Changing a minibinder against an NlpC/P60 domain

The target is an NlpC/P60 domain-containing protein, or possibly one domain of it, and its partner is a minibinder of 78 residues.

Target sequence: MIHWAVKYIGKPWINGEYDCWGLVREIYKNELQIELSPIVTDATSLRDVFCEFRKSSNYNHLQEAFDFNDKNIVILTQNKYPCHVGVYCDADGGGVLHNMQGVGVVFQKLPELKMNGWQIMEILKYAANS

Starting binder: SNIRVETEVREIKISEDTTIIIIIIIVRKGDGTTNHVQAIIVKEDKKGKQDLKFHTFTFKRDLPVEEVVDIVLDKILN

Modelled complex:
């Protein structure tokens, strides 16, 4: 009976296999039974990863959300360019579960994200039937 | 160089009807420089509704598991 987000915390970051998008894919598969396609690129360039994400069929199934809801996809940036992605979790006043190079999977509340230089650029919800 | 993850769980009964579960997840860089720790406090009421609180700790040296747990529990329970 442990909250769904806890089992992901501490999983390692693995370039191209279990990076920021890899975590999102696993959550969607395990918790929502939604298969999101992989993004095949060199994850050492986060801007390139996000550019490929926006071109992908995964993005076509996503709609802009105006409010935070549990398991929404969140696009993050540290320097005005979209470069990172995570999953919103509404526990403890809300935060983002995300997989960072050199750290692994962590949950960070919205104020902590801001303190670490992260800004949320977009909130996206999955819409299987347009 | 490999990241290692250690998980510790503590259960604390506050009353007959209230239990707190503390999950401490310690993420260690294999080079011994930084421990990133997440503590999750799960409080469950009589109706089974869970309230979660997340705490983050960063230790700039590789501490023994029991020392990390003692520091985290002291901080959370006080």

The site on the target includes loop residues M1, I2, H3, I9, G10 and D92, helix residues V6 and E112, and the strand around V106 and F107. The binder faces it with four strands. All structures here are computed, and every verdict on binding is a prediction drawn from a modeled interface, not a measurement. Each candidate carries one or more changes to the binder and is compared with the reference, the best design so far.

The first candidate, Q50E on strand 4, is predicted to be damaging. Q50 hydrogen bonds to the backbone of target M1, whereas with glutamate the model cannot place the binder reliably. The two side chains are nearly the same shape, so the added charge or the lost hydrogen bond donor is the probable cause. The starting design remains the reference.

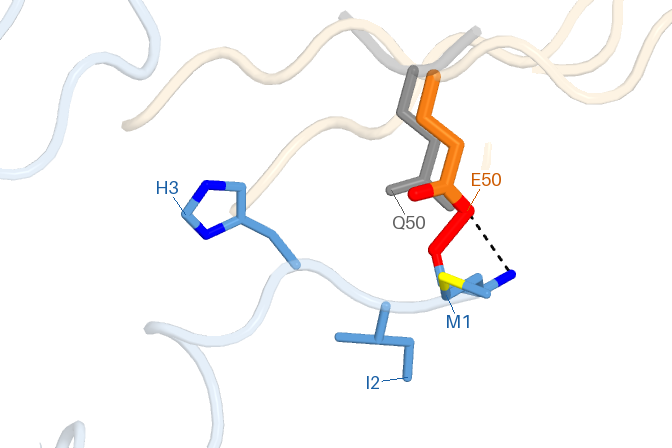
Q50E beside target M1, I2 and H3, with the old side chain gray, the new one orange and target residues blue. Throughout, dashed lines are the polar contacts of just the one model drawn; a bond that most other predictions lack is treated as absent in the text.

Together, E6T and Q38A make the binder far more likely to bind, by the model. Position 6, on strand 1, has no lasting target contact before or after. Q38, on strand 3, lies against target I9, V106 and F107 and hydrogen bonds to the F107 backbone, while alanine only grazes I9. Binder T7 replaces V5 against target G10 and adds a backbone bond there, and binder I23 moves from target I2 to I9. This rearrangement may explain the gain, but neither change can be credited alone. The pair enters the reference.

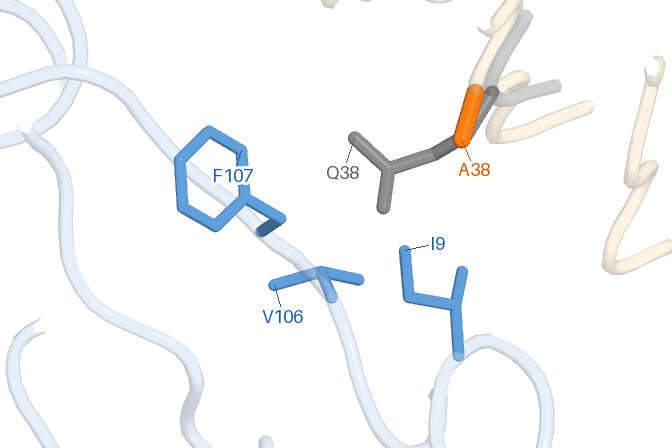
Q38A with target I9, V106 and F107.

The combination I25V, Q50E and L52F is predicted to be severely damaging. In the reference, I25 on strand 2 covers target G10 and V103, while Q50 and L52 rest on target I2 and H3. The candidate has no dependable bound structure. Q50E has already done harm alone, so the other changes cannot be judged, and all are dropped.

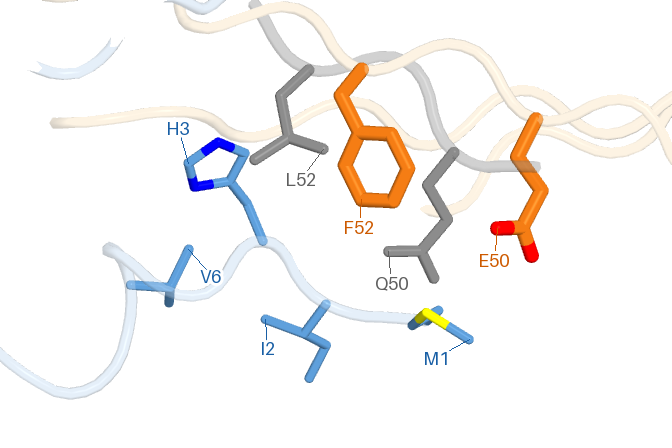
L52F and Q50E near target M1, I2, H3 and V6.

I3R, on strand 1, is predicted to be advantageous. The isoleucine makes no consistent contact, but arginine reaches target G102 and hydrogen bonds to its backbone. Glycine leaves its backbone accessible, which plausibly suits a long side chain tipped with donors. R3 joins the reference.

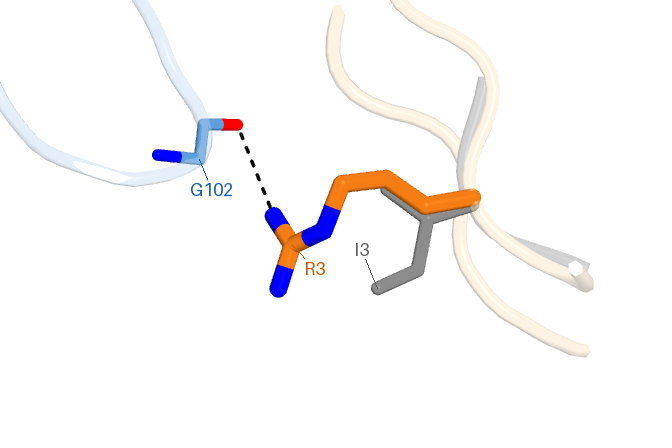
I3R and target G102.

With T56S, on strand 4, predicted binding is about the same, so the change is tolerated. Serine keeps the hydrogen bond to target E112 but gives up threonine's packing against it. Binder Q50 gains a bond to the target I2 backbone, and binder L52 leaves target H3. The hydroxyl appears to matter more than the methyl group. The reference keeps threonine.

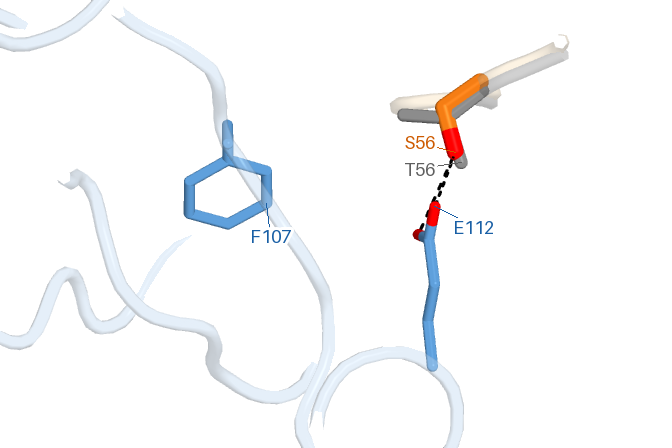
T56S with target F107 and E112.

A candidate bearing Q50M, L52K and K53Y is far less likely to bind, by the model. On strand 4, methionine only brushes target M1 and I2, lysine at 52 meets I2 instead of H3, and tyrosine forfeits the salt bridge from K53 to target D92. Binder T7 also loses target G10. New contacts, including a hydrogen bond from binder H55 to D92, evidently do not compensate. The set is discarded, with the blame undivided.

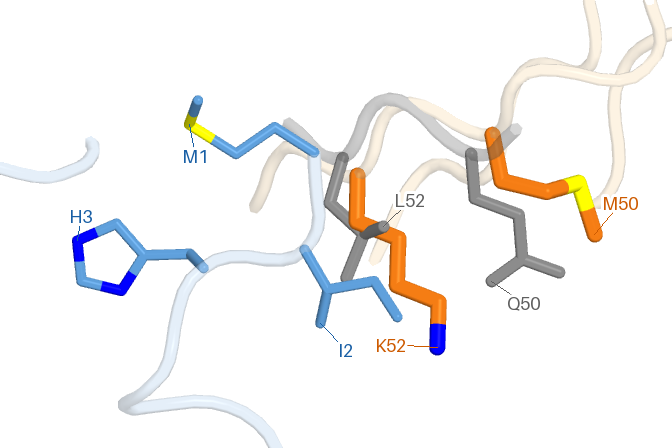
L52K and Q50M near target M1, I2 and H3, with the old binder laid onto the new pose.

Shortening a strand 2 side chain with I21V is predicted to be damaging. Isoleucine just reaches target I2, and valine lightly meets I2 and V6, while binder T56 loses its packing against target E112. These small differences do not clearly explain the result. I21 stays.

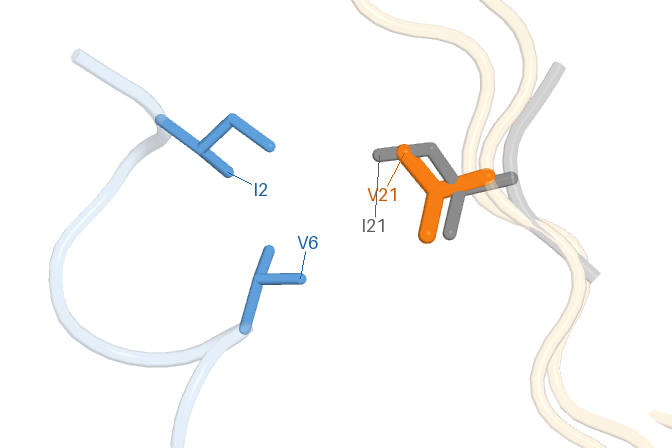
I21V beside target I2 and V6.

For L52V, K53Y and F54G, the prediction is severe damage. These strand 4 positions supply the contact with target H3, the D92 salt bridge and, at F54, packing against target I9, A91, D92 and F107. F54 also makes backbone hydrogen bonds with D92 and K109. The model finds no convincing complex for the candidate. Glycine removes the ring and may loosen the strand, though its effect is not isolated. None is kept.

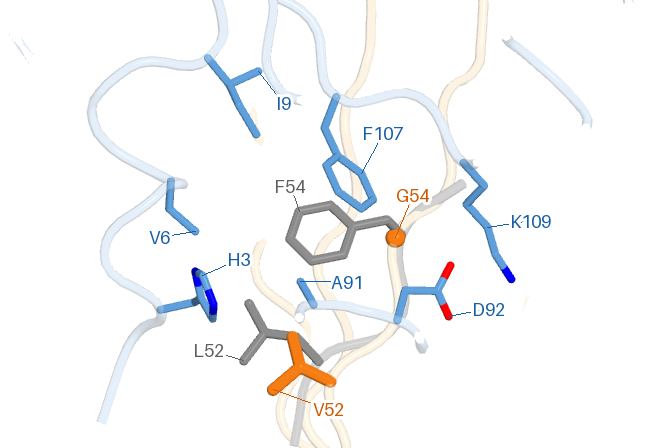
F54G and L52V among target H3, V6, I9, A91, D92, F107 and K109.

K53I leaves the binder less likely to bind, by the model. Isoleucine still touches target D92 but cannot form the salt bridge, and binder I25, F54 and T56 lose packing against target G104, I9 and E112, respectively. A positive charge seems to be what this aspartate needs, consistent with both K53Y candidates. Lysine is retained.

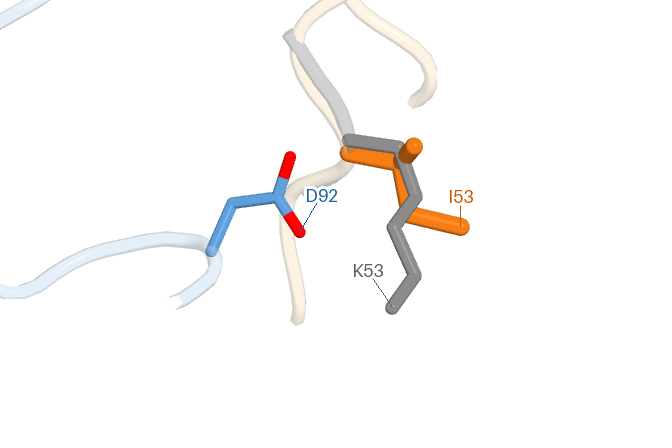
K53I facing target D92.

On strand 2, V27H is predicted to be damaging. Valine lies against target V103, while histidine contacts both G102 and V103 and hydrogen bonds to their backbones. Binder T56 again loses packing against target E112. The added bonds do not account for the decline, but burying a larger, polar group may cost more than they return. V27 remains.

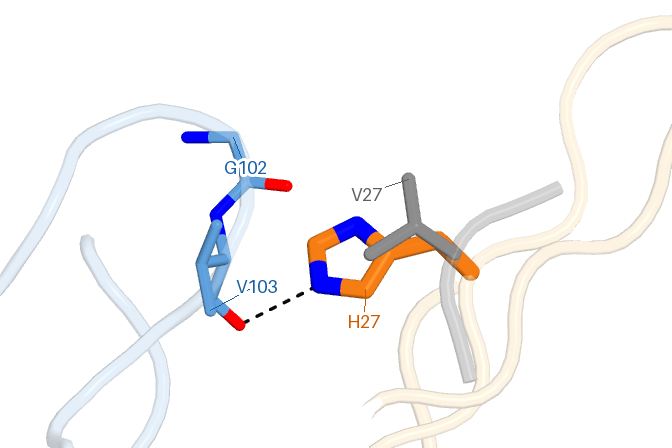
V27H with target G102 and V103.

Pairing T7V with F54I makes binding far less likely, by the model. Valine lacks the hydroxyl that T7 can offer the target G10 backbone, and isoleucine cannot reproduce the flat ring that F54 sets against target I9 and F107. No reliable complex emerges. Either loss could be responsible, and both changes are rejected.

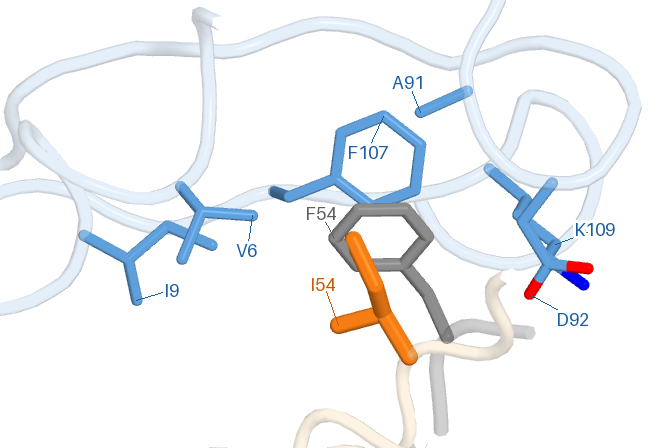
F54I among target V6, I9, A91, D92, F107 and K109.

I21T, H36R and F54Y together are predicted to be severely damaging. They put a polar group near target I2, a charge where H36 on strand 3 meets target V103, and a hydroxyl on the ring beside target F107. The binder's position becomes uncertain. Each change adds polarity near a nonpolar surface, a possible shared cause, and the reference stands.

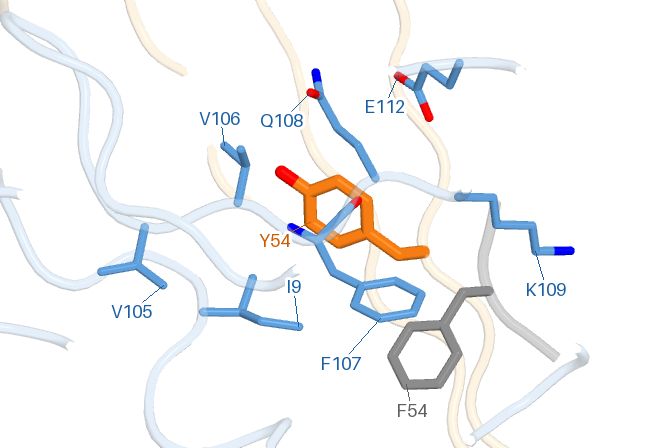
F54Y near target I9, V106, F107, K109 and E112, with the variant laid onto the earlier design's pose.

The set A38Q, T56S and P64S is predicted to be advantageous. The restored glutamine lies against target I9 and V106 and recovers its bond to the F107 backbone. S56 keeps the bond to target E112, loop position 64 stays clear of the target, and binder F54 loses contact with target A91. Since T56S alone was neutral, Q38 is the likeliest contributor, although P64S is not tested separately. This suggests that the earlier gain did not depend on alanine at 38. All three enter the reference.

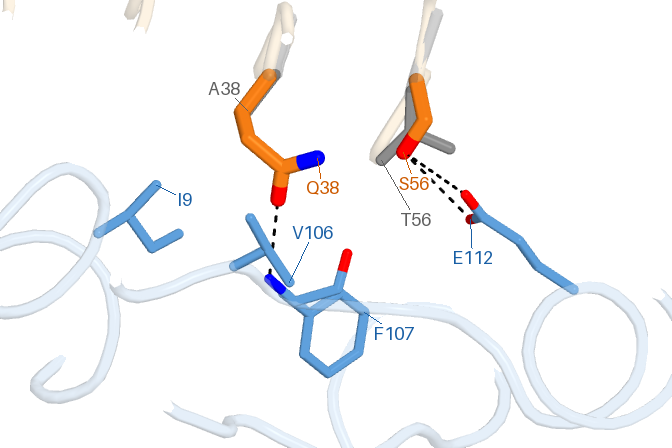
A38Q and T56S with target I9, V106, F107 and E112.

With V27R the binder is far less likely to bind, by the model. Arginine keeps valine's contact with target V103 and adds bonds to the G10 and V103 backbones, but the binder shifts. Its T7 loses target G10 and its I23 loses target I9, with V5 and I25 taking their places as in the starting design. As with histidine, a large polar residue seems to fit poorly here. Valine is kept.

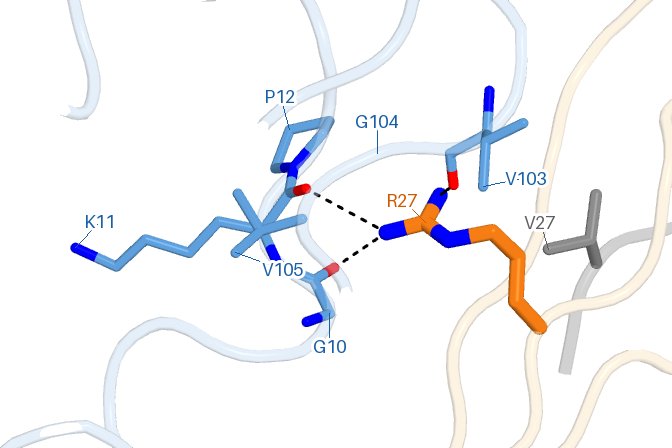
V27R near target G10, P12, V103 and G104, with the old binder laid onto the new pose.

I23V, on strand 2, is predicted to be damaging. The shorter side chain leaves target I9 and only skims I2 and V6. Binder T7 loses target G10, and binder R3 trades its bond to target G102 for bonds to the G10 and V103 backbones. Isoleucine's extra carbon may help hold the arrangement, and the change is set aside.

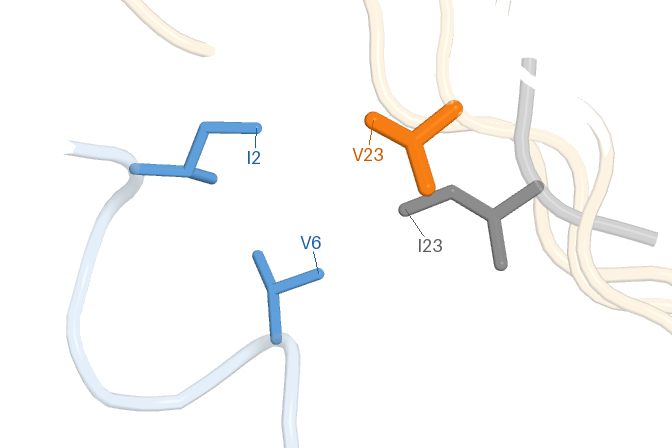
I23V near target I2 and V6, with the old binder laid onto the new pose.

At the same position, I23M lowers the modeled likelihood of binding. Methionine keeps target I9 and adds V6, and binder F54 regains target A91, so the contacts do not explain the loss. Perhaps this strand needs both the length and the branched shape of isoleucine, which valine and methionine each supply only in part. I23 stays.

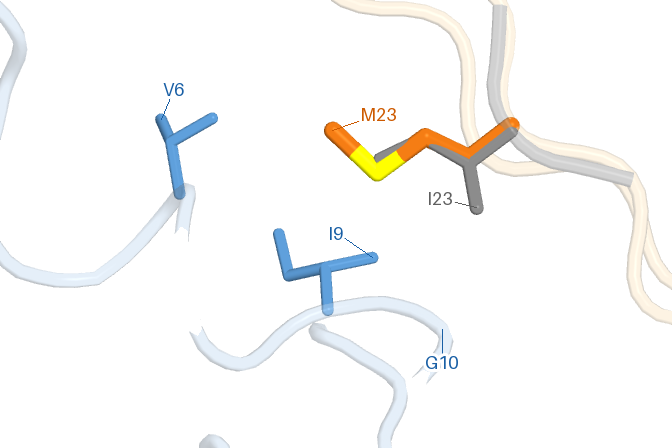
I23M with target V6, I9 and G10.

Combining I23V, V27Q and F54G is predicted to be severely damaging. The changes trim the side chain at target I9, set a polar group beside target V103 and remove the ring at target F107. The model gives no trustworthy complex. I23V is harmful alone, but the other contributions cannot be separated, and the reference is unchanged.

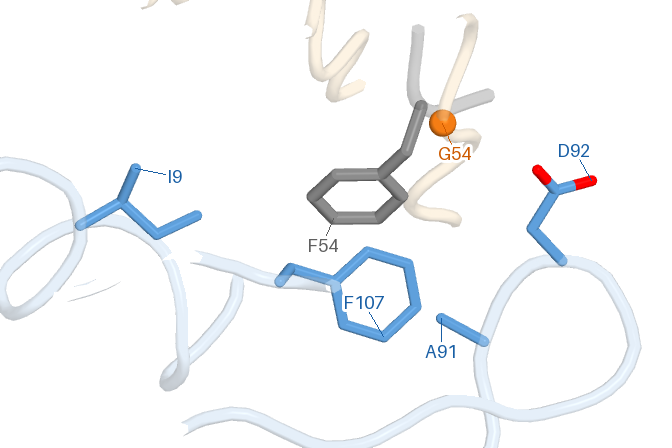
F54G among target I9, A91, D92 and F107.

The best design overall is therefore the reference established by A38Q, T56S and P64S. It differs from the start by I3R, E6T, T56S and P64S, has a confidently modeled interface and is predicted to be far more likely to bind.

Final binder: SNRRVTTEVREIKISEDTTIIIIIIIVRKGDGTTNHVQAIIVKEDKKGKQDLKFHSFTFKRDLSVEEVVDIVLDKILN

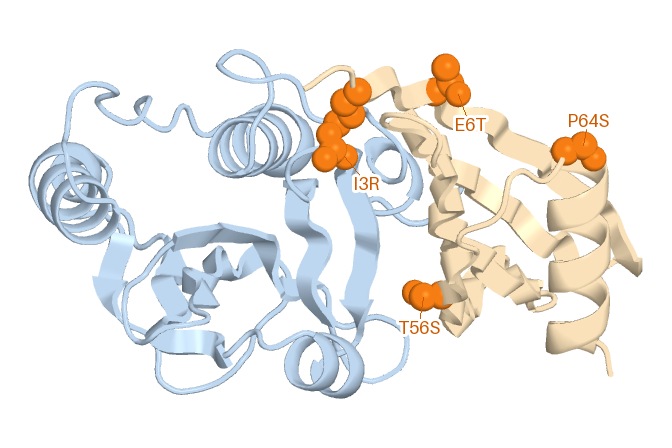
The whole final complex, with the target pale blue, the binder pale orange and side chains that differ from the start as orange spheres.

For this target, the predictions favor a nonpolar core of binder residues: I23 against target I9, I25 and a compact V27 against V103, I40 against V6, and F54 against F107. Around it they favor donors for the target backbone, with binder R3 at G102, T7 at G10, Q38 at F107 and Q50 at M1 and H3. Binder position 53 appears to need a positive charge for target D92, and position 56 accepts either small hydroxyl side chain for target E112.

They disfavor glutamate at binder position 50, large polar residues at 27, valine at 21, and valine or methionine at 23. Every candidate replacing F54 fares much worse in the model, though always alongside other changes. Extra contacts alone do not ensure better predicted binding, and they appear least useful when they displace the contacts with target I9 and G10.